Biochemist: The target is Sm D2, a small nuclear ribonucleoprotein from Oxymonadida.

Target sequence: MQASGVSEEKVENKDDFTTGPLAVLYHSVKEHSQIFVHLRNNRKLLGRVKAFDRHMNLVMENVKEYWTEYPRKGKGLKRGKPVNKDRYHAKLFLRGDSVVVIVRNPHA

Starting minibinder: MSEKEFERLKKELEKEAIKAKSSLEAYRVLSSFFDRLEAEDLSEEEQYRYQQEFLRSLAELGKKRLVPTKGLYLAPGYYPGGPNLYIDDSEDQ

Here is the predicted structure of the unmutated complex.
Amino acid sequence: MQASGVSEEKVENKDDFTTGPLAVLYHSVKEHSQIFVHLRNNRKLLGRVKAFDRHMNLVMENVKEYWTEYPRKGKGLKRGKPVNKDRYHAKLFLRGDSVVVIVRNPHA
Amino acid sequence: MSEKEFERLKKELEKEAIKAKSSLEAYRVLSSFFDRLEAEDLSEEEQYRYQQEFLRSLAELGKKRLVPTKGLYLAPGYYPGGPNLYIDDSEDQ
């Protein structure tokens, strides 16, 4: 499924994005700044937003994805020691319904 | 984990979130809650429902200024089954 229907450069807008809840995405695109995104599957993304729409579908670039794996392996007990993982994505399309938290300008 | 154990954990972490002095600290409480849910042997539906219940509670605490949420944008789809849509809502969160 190529994102050929995804408007990475087409912001479907009525010029409302400079204010309101999507302003963080608008300014991130304009300023080429990073944001931190927490997903429903508990994965976290740190990267630059290239394009977005009013449904919070995102095209992100230079994305570092972080998650934790629990090596349970069906051993039956509760859980093994968690292992933190990461992965790099040069470009990533993200459905808006997977986003639960956006953290703007995480403190350095 | 039983639902009663979940409710106790949720209330405990709500109290921790109220003690947060920055939105980053509040986010860390939220993230640790989600980590605990993922570590439990929950069905996908149970995990999602519990996530949404905590997100809703955190958003309400933020509206009451009991938890600092500046710089955190909680998705509008806090409810189960709904799309996470940001529909042209100009109201301050």

Where is the site?

Structural biologist: Along the target's strand from V100 to V103, across neighbouring F36, H38, N42 and K44, and out to loops bearing R40 and Y70. Structures and outcomes alike are computed predictions of the interface, not measurements.

Biochemist: The first step changes the binder with Q51->M and P83->E. Q51, in helix 3, hydrogen-bonds to target R40's backbone; loop residue P83 has no steady contact. Would predicted binding be weaker or stronger?

Structural biologist: Stronger, most likely, so this becomes the parent sequence. The pose shifts and M51 lies against R40, while E83 stays free. Methionine may suit arginine's aliphatic stem, though neither change is isolated.

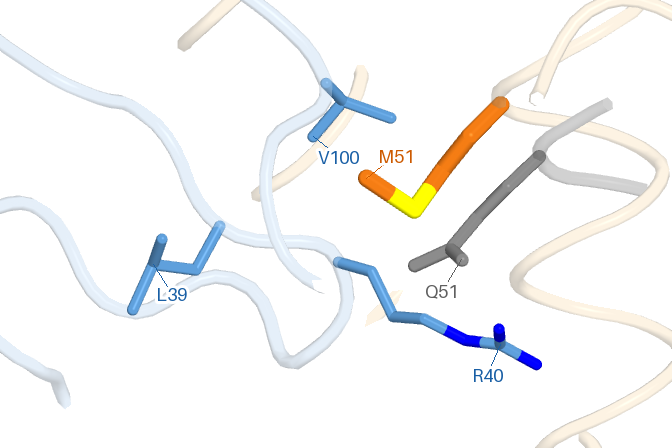
Q51->M near target R40 and V100, with the old side chain gray, the new orange and target residues blue. Here and below, any dashes link polar atoms that lie close in one sampled model; the text counts only contacts that most of the models share.

Biochemist: Next, L72->V and D92->Y. Strand residue L72 rests on target V103; D92 is a free loop residue. Is affinity predicted to rise or fall?

Structural biologist: It falls, and the parent stays. V72 still reaches V103 and Y92 makes no steady contact, but binder Y78 replaces M51 against target R40. Shorter valine may fit less snugly.

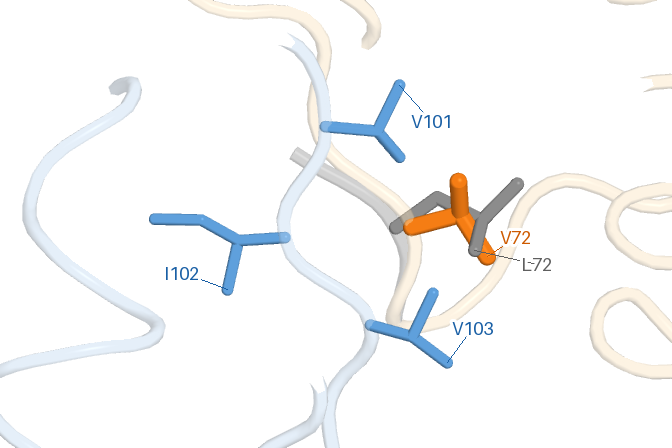
L72->V beside target V101, I102 and V103.

Biochemist: Characterise F34->L with D41->T. F34, in helix 2, leans on target H38; loop residue D41 has no steady partner.

Structural biologist: Very unfavourable: predicted binding suffers badly, and both are dropped. No reliable pose emerges, so contacts cannot say which change is responsible.

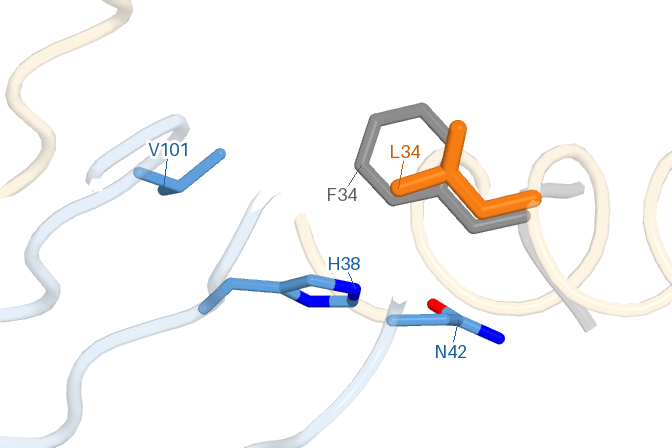
F34->L with target H38, N42 and V101.

Biochemist: A39, in helix 2, touches target Y70, and L55, in helix 3, touches V100. True or false: A39->P with L55->I weakens predicted binding.

Structural biologist: True, so we keep the parent. Both contacts survive, but the pose shifts, binder D35 and E38 lose their hydrogen bonds to target N42, and D35 loses its salt bridge to K44. Proline may distort the helix presenting them.

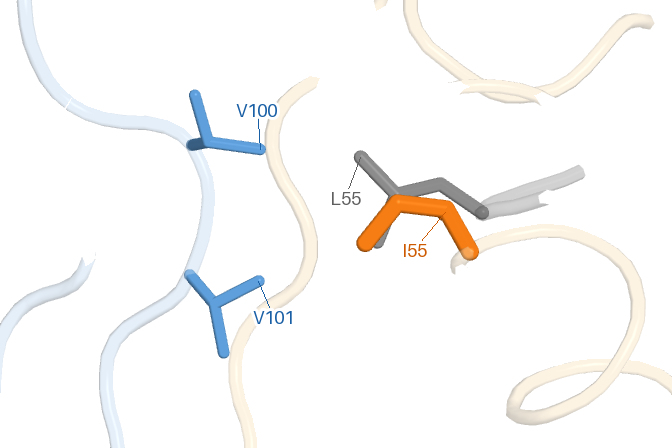
L55->I beside target V100 and V101.

Biochemist: In the binder's strand, Y73 touches target V24 and pairs backbones with I102, while L74 covers V101. Would Y73->H with L74->A bind weaker or stronger?

Structural biologist: Weaker, the prediction says; neither is kept. H73 retains both interactions, but A74 hardly reaches the valines, and binder Y27, M51 and L55 each lose a contact. Less hydrophobic bulk probably loosens this patch.

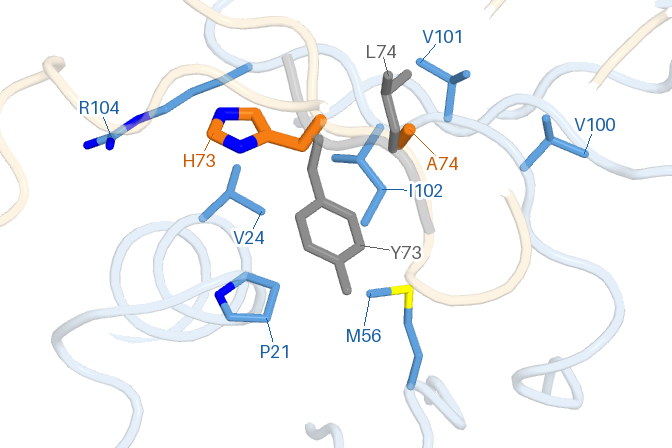
Y73->H and L74->A with target V24, V100, V101 and I102.

Biochemist: Now S32->A and E38->D, in helix 2. S32 has no steady contact; E38 hydrogen-bonds to target N42 and touches Y70. Is affinity gained or lost?

Structural biologist: Gained, in the model, giving a new parent sequence. D38 nestles against N42 and Y70 without the hydrogen bond, and A32 has no partner. The contacts don't explain the gain, though alanine may steady the helix.

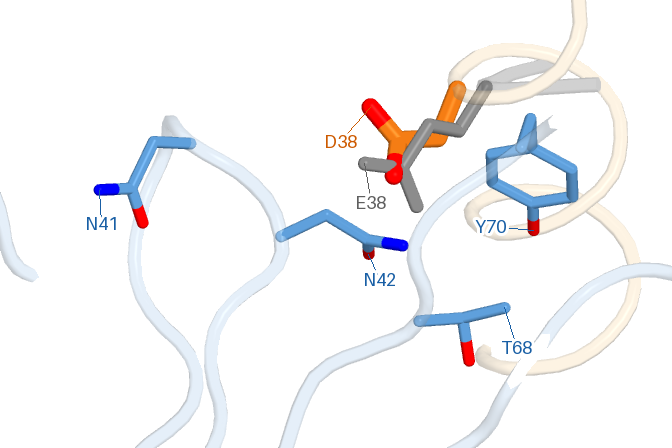
E38->D near target N42 and Y70.

Biochemist: What is the effect of L24->K with D35->E, in the same helix? L24 has no steady contact; D35 bonds to target N42, K44 and the Y70 backbone.

Structural biologist: Strongly unfavourable for predicted binding, so both are discarded. E35 keeps only the K44 salt bridge, and K24 grazes target P106 and H107. Glutamate may be too long for that network, though the lysine could also contribute.

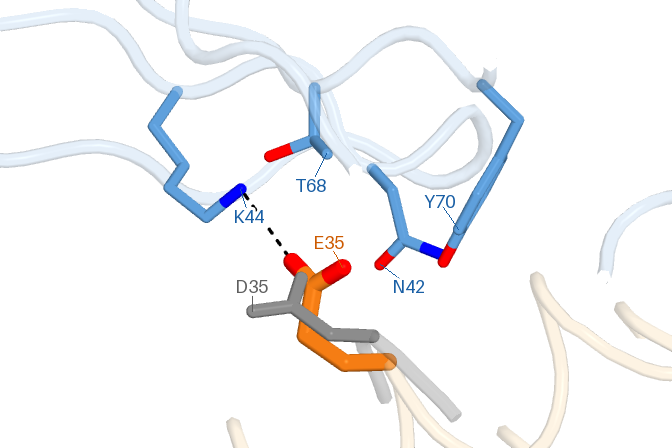
D35->E with target N42, K44 and Y70.

Biochemist: F34->L returns, with Q47->F and F54->M in helix 3. F34 touches target H38, Q47 skims R40 and N42, and F54 has no steady contact. True or false: binding is expected to weaken.

Structural biologist: False, it is expected to strengthen, and all three enter the parent sequence. L34 holds H38, F47 settles against N42, and M54 stays off the target. The ring's added surface may help. Leucine is tolerated here, so the earlier collapse probably involved D41->T or that background.

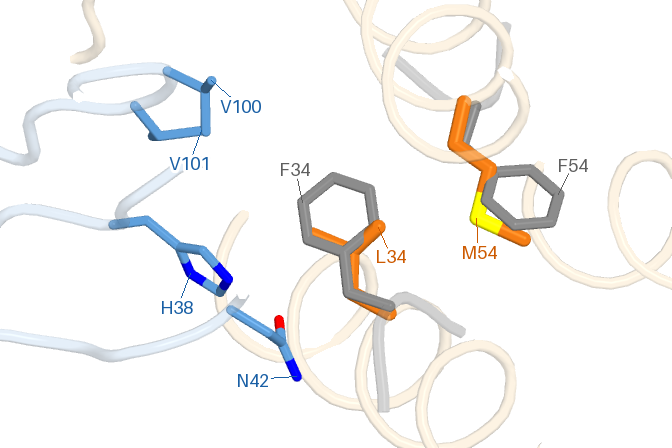
F34->L and F54->M with target H38, N42, V100 and V101.

Biochemist: Would L34->F with D41->K bind weaker or stronger? L34 contacts target H38, and D41 is still free.

Structural biologist: Probably neither; the predictions are roughly equal, and the parent stands. F34 also meets H38, while K41 only brushes target G74. Either large hydrophobe seems to serve at 34.

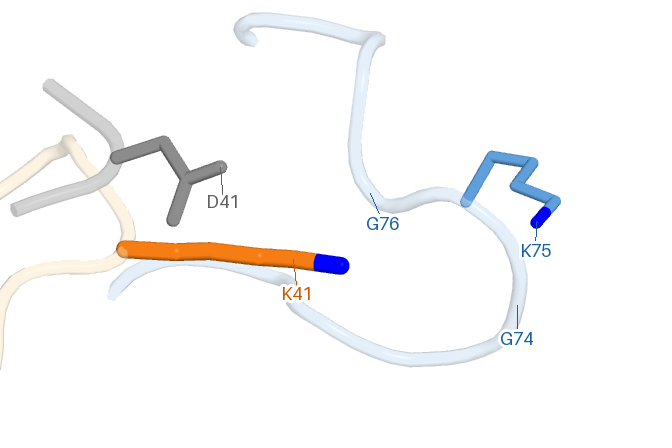
D41->K near target G74, K75 and G76.

Biochemist: L24 now touches target A108, and loop residue Y86 lies on G20 and P21. Do L24->F and Y86->I gain or lose affinity?

Structural biologist: Neither; computed affinity is about conserved, and they aren't adopted. In a shifted pose, F24 reaches target F36, V103 and P106, while I86 loses contact. Gain and loss may cancel.

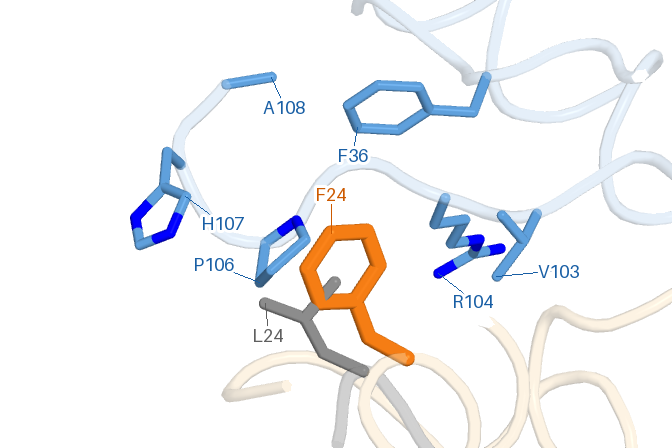
L24->F with target F36, V103, P106 and A108.

Biochemist: Characterise A39->M with F47->Y. A39 sits against target Y70, and F47 against N42.

Structural biologist: Unfavourable: modelled binding suffers, so the parent remains. M39 keeps Y70 and Y47 adds a hydrogen bond to N42, but binder D38 no longer nestles against N42. Either larger side chain might crowd this corner.

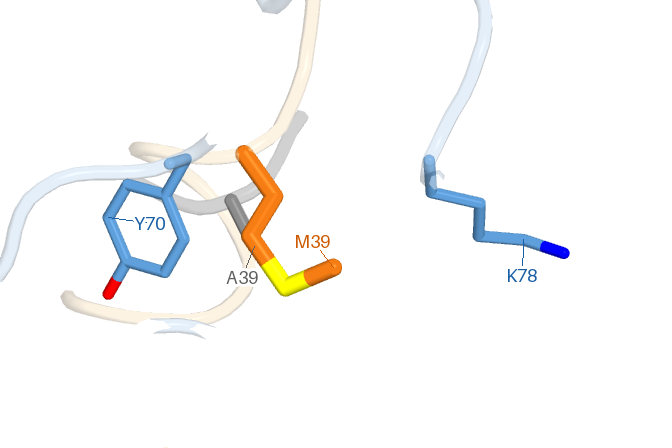
A39->M near target Y70 and K78.

Biochemist: Take R28->F, Y48->K and G77->P. Only Y48, in helix 3, has a steady contact, with target R40. True or false: predicted binding weakens.

Structural biologist: False; it barely moves, and we stay with the parent. The pose shifts, with F28 and binder L24 meeting target F36. K48 and P77 are unengaged, and binder M51 and Y86 shed contacts. New hydrophobic packing may offset the losses.

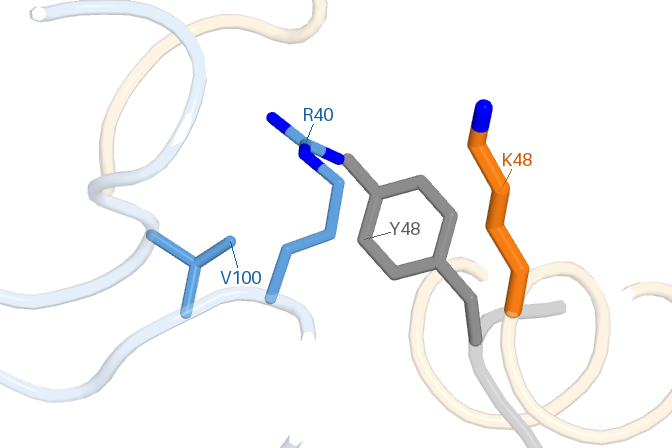
Y48->K near target R40 and V100.

Biochemist: In the current parent, D38 touches target Y70, hydrogen-bonds to N42 and K73, and forms a salt bridge with K73. Loop residue D88 grazes T19 and G20. Would D38->L with D88->T bind weaker or stronger?

Structural biologist: Weaker, by prediction, so both are left behind. L38 still touches N42 and Y70, and T88 loses contact. The likely cost is that leucine cannot replace the carboxylate's polar bonds.

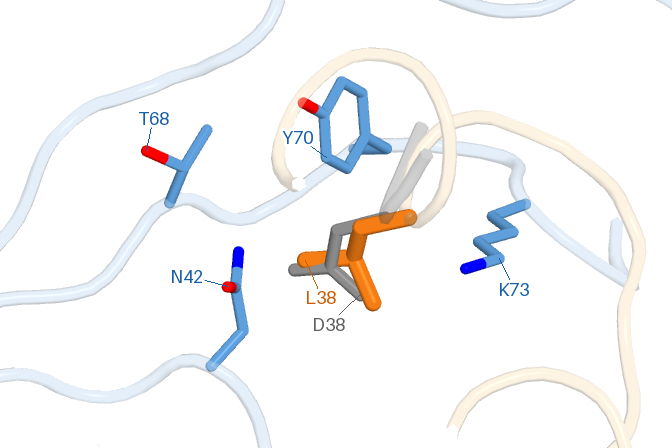
D38->L with target N42, Y70 and K73.

Biochemist: Do L34->A, L74->N and Y86->F gain or lose affinity? The old residues cover target H38, V101, and G20 with P21, respectively.

Structural biologist: They lose predicted affinity and aren't kept. A34 and N74 scarcely reach the target, F86 disengages, and binder M51 leaves R40 and V100. Shrinking or polarising the two leucine positions probably leaves the surface poorly filled.

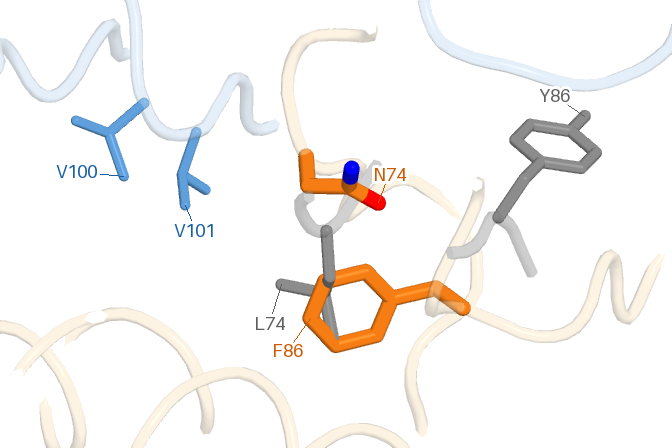
Y86->F and L74->N with target V100 and V101, the old binder laid onto the new pose.

Biochemist: What about A39->S with F47->L, whose old side chains meet target Y70 and N42?

Structural biologist: Neutral: predicted binding is essentially unaltered, as is the parent. S39 keeps Y70, while L47 only skims R40 and N41. Small serine seems to fit, and the ring at 47 looks dispensable.

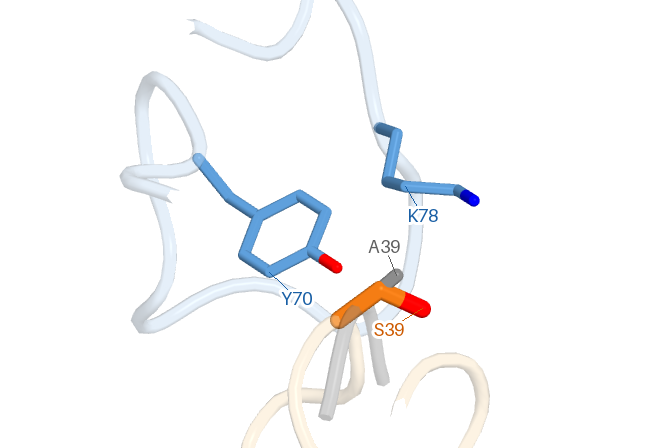
A39->S near target Y70 and K78.

Biochemist: D35 bonds to target N42, K44 and Y70, and D38 to N42 and K73. True or false: D35->F with D38->N weakens predicted binding.

Structural biologist: True, it becomes far weaker, and neither is kept. The pose shifts, F35 merely rests on Y70, N38 hardly engages, and binder A39 and F47 lose their contacts. Removing both charges probably dismantles the polar anchor.

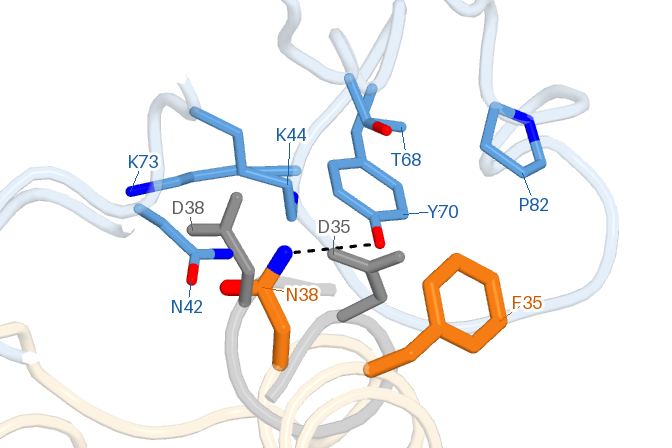
D35->F and D38->N with target N42, K44, Y70 and K73.

Biochemist: Which design is best overall?

Structural biologist: The one carrying S32->A, F34->L, E38->D, Q47->F, Q51->M, F54->M and P83->E. Its predicted interface is confident and far better than the starting one.

Final sequence: MSEKEFERLKKELEKEAIKAKSSLEAYRVLSAFLDRLDAEDLSEEEFYRYMQEMLRSLAELGKKRLVPTKGLYLAPGYYPGGENLYIDDSEDQ

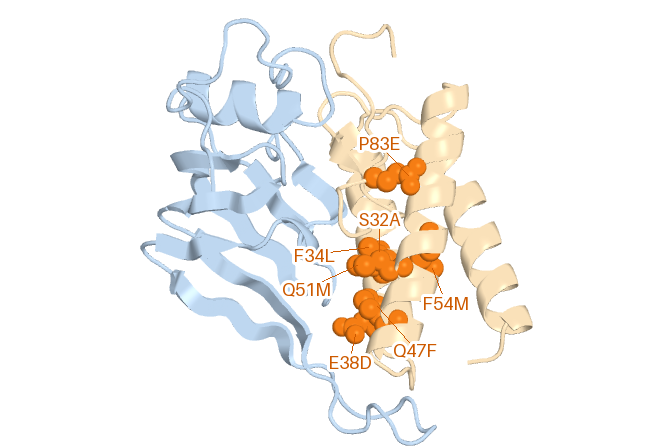
The whole final complex, target pale blue and binder pale orange, with side chains that differ from the start as orange spheres.

Biochemist: So what does this target want?

Structural biologist: The predictions favour a polar anchor beside a hydrophobic patch, though grouped changes make individual credit uncertain. The anchor is aspartate at binder positions 35 and 38, facing target N42, K44 and K73, with small alanine or serine at 39 against Y70.

For the patch, they favour leucines at 72 and 74 over target V103 and V101, leucine or phenylalanine at 34 against H38, and methionine at 51 between R40 and V100. Binder Y27, never varied, spans target F36, H38, V101 and V103, while the backbone from 71 to 75 pairs with the target's strand. Contacts at binder 48 and 86 appear tradeable for packing elsewhere.

They disfavour lengthening D35, removing the anchor's charges, proline or bulk at 39, alanine at 34, and small or polar residues at 74.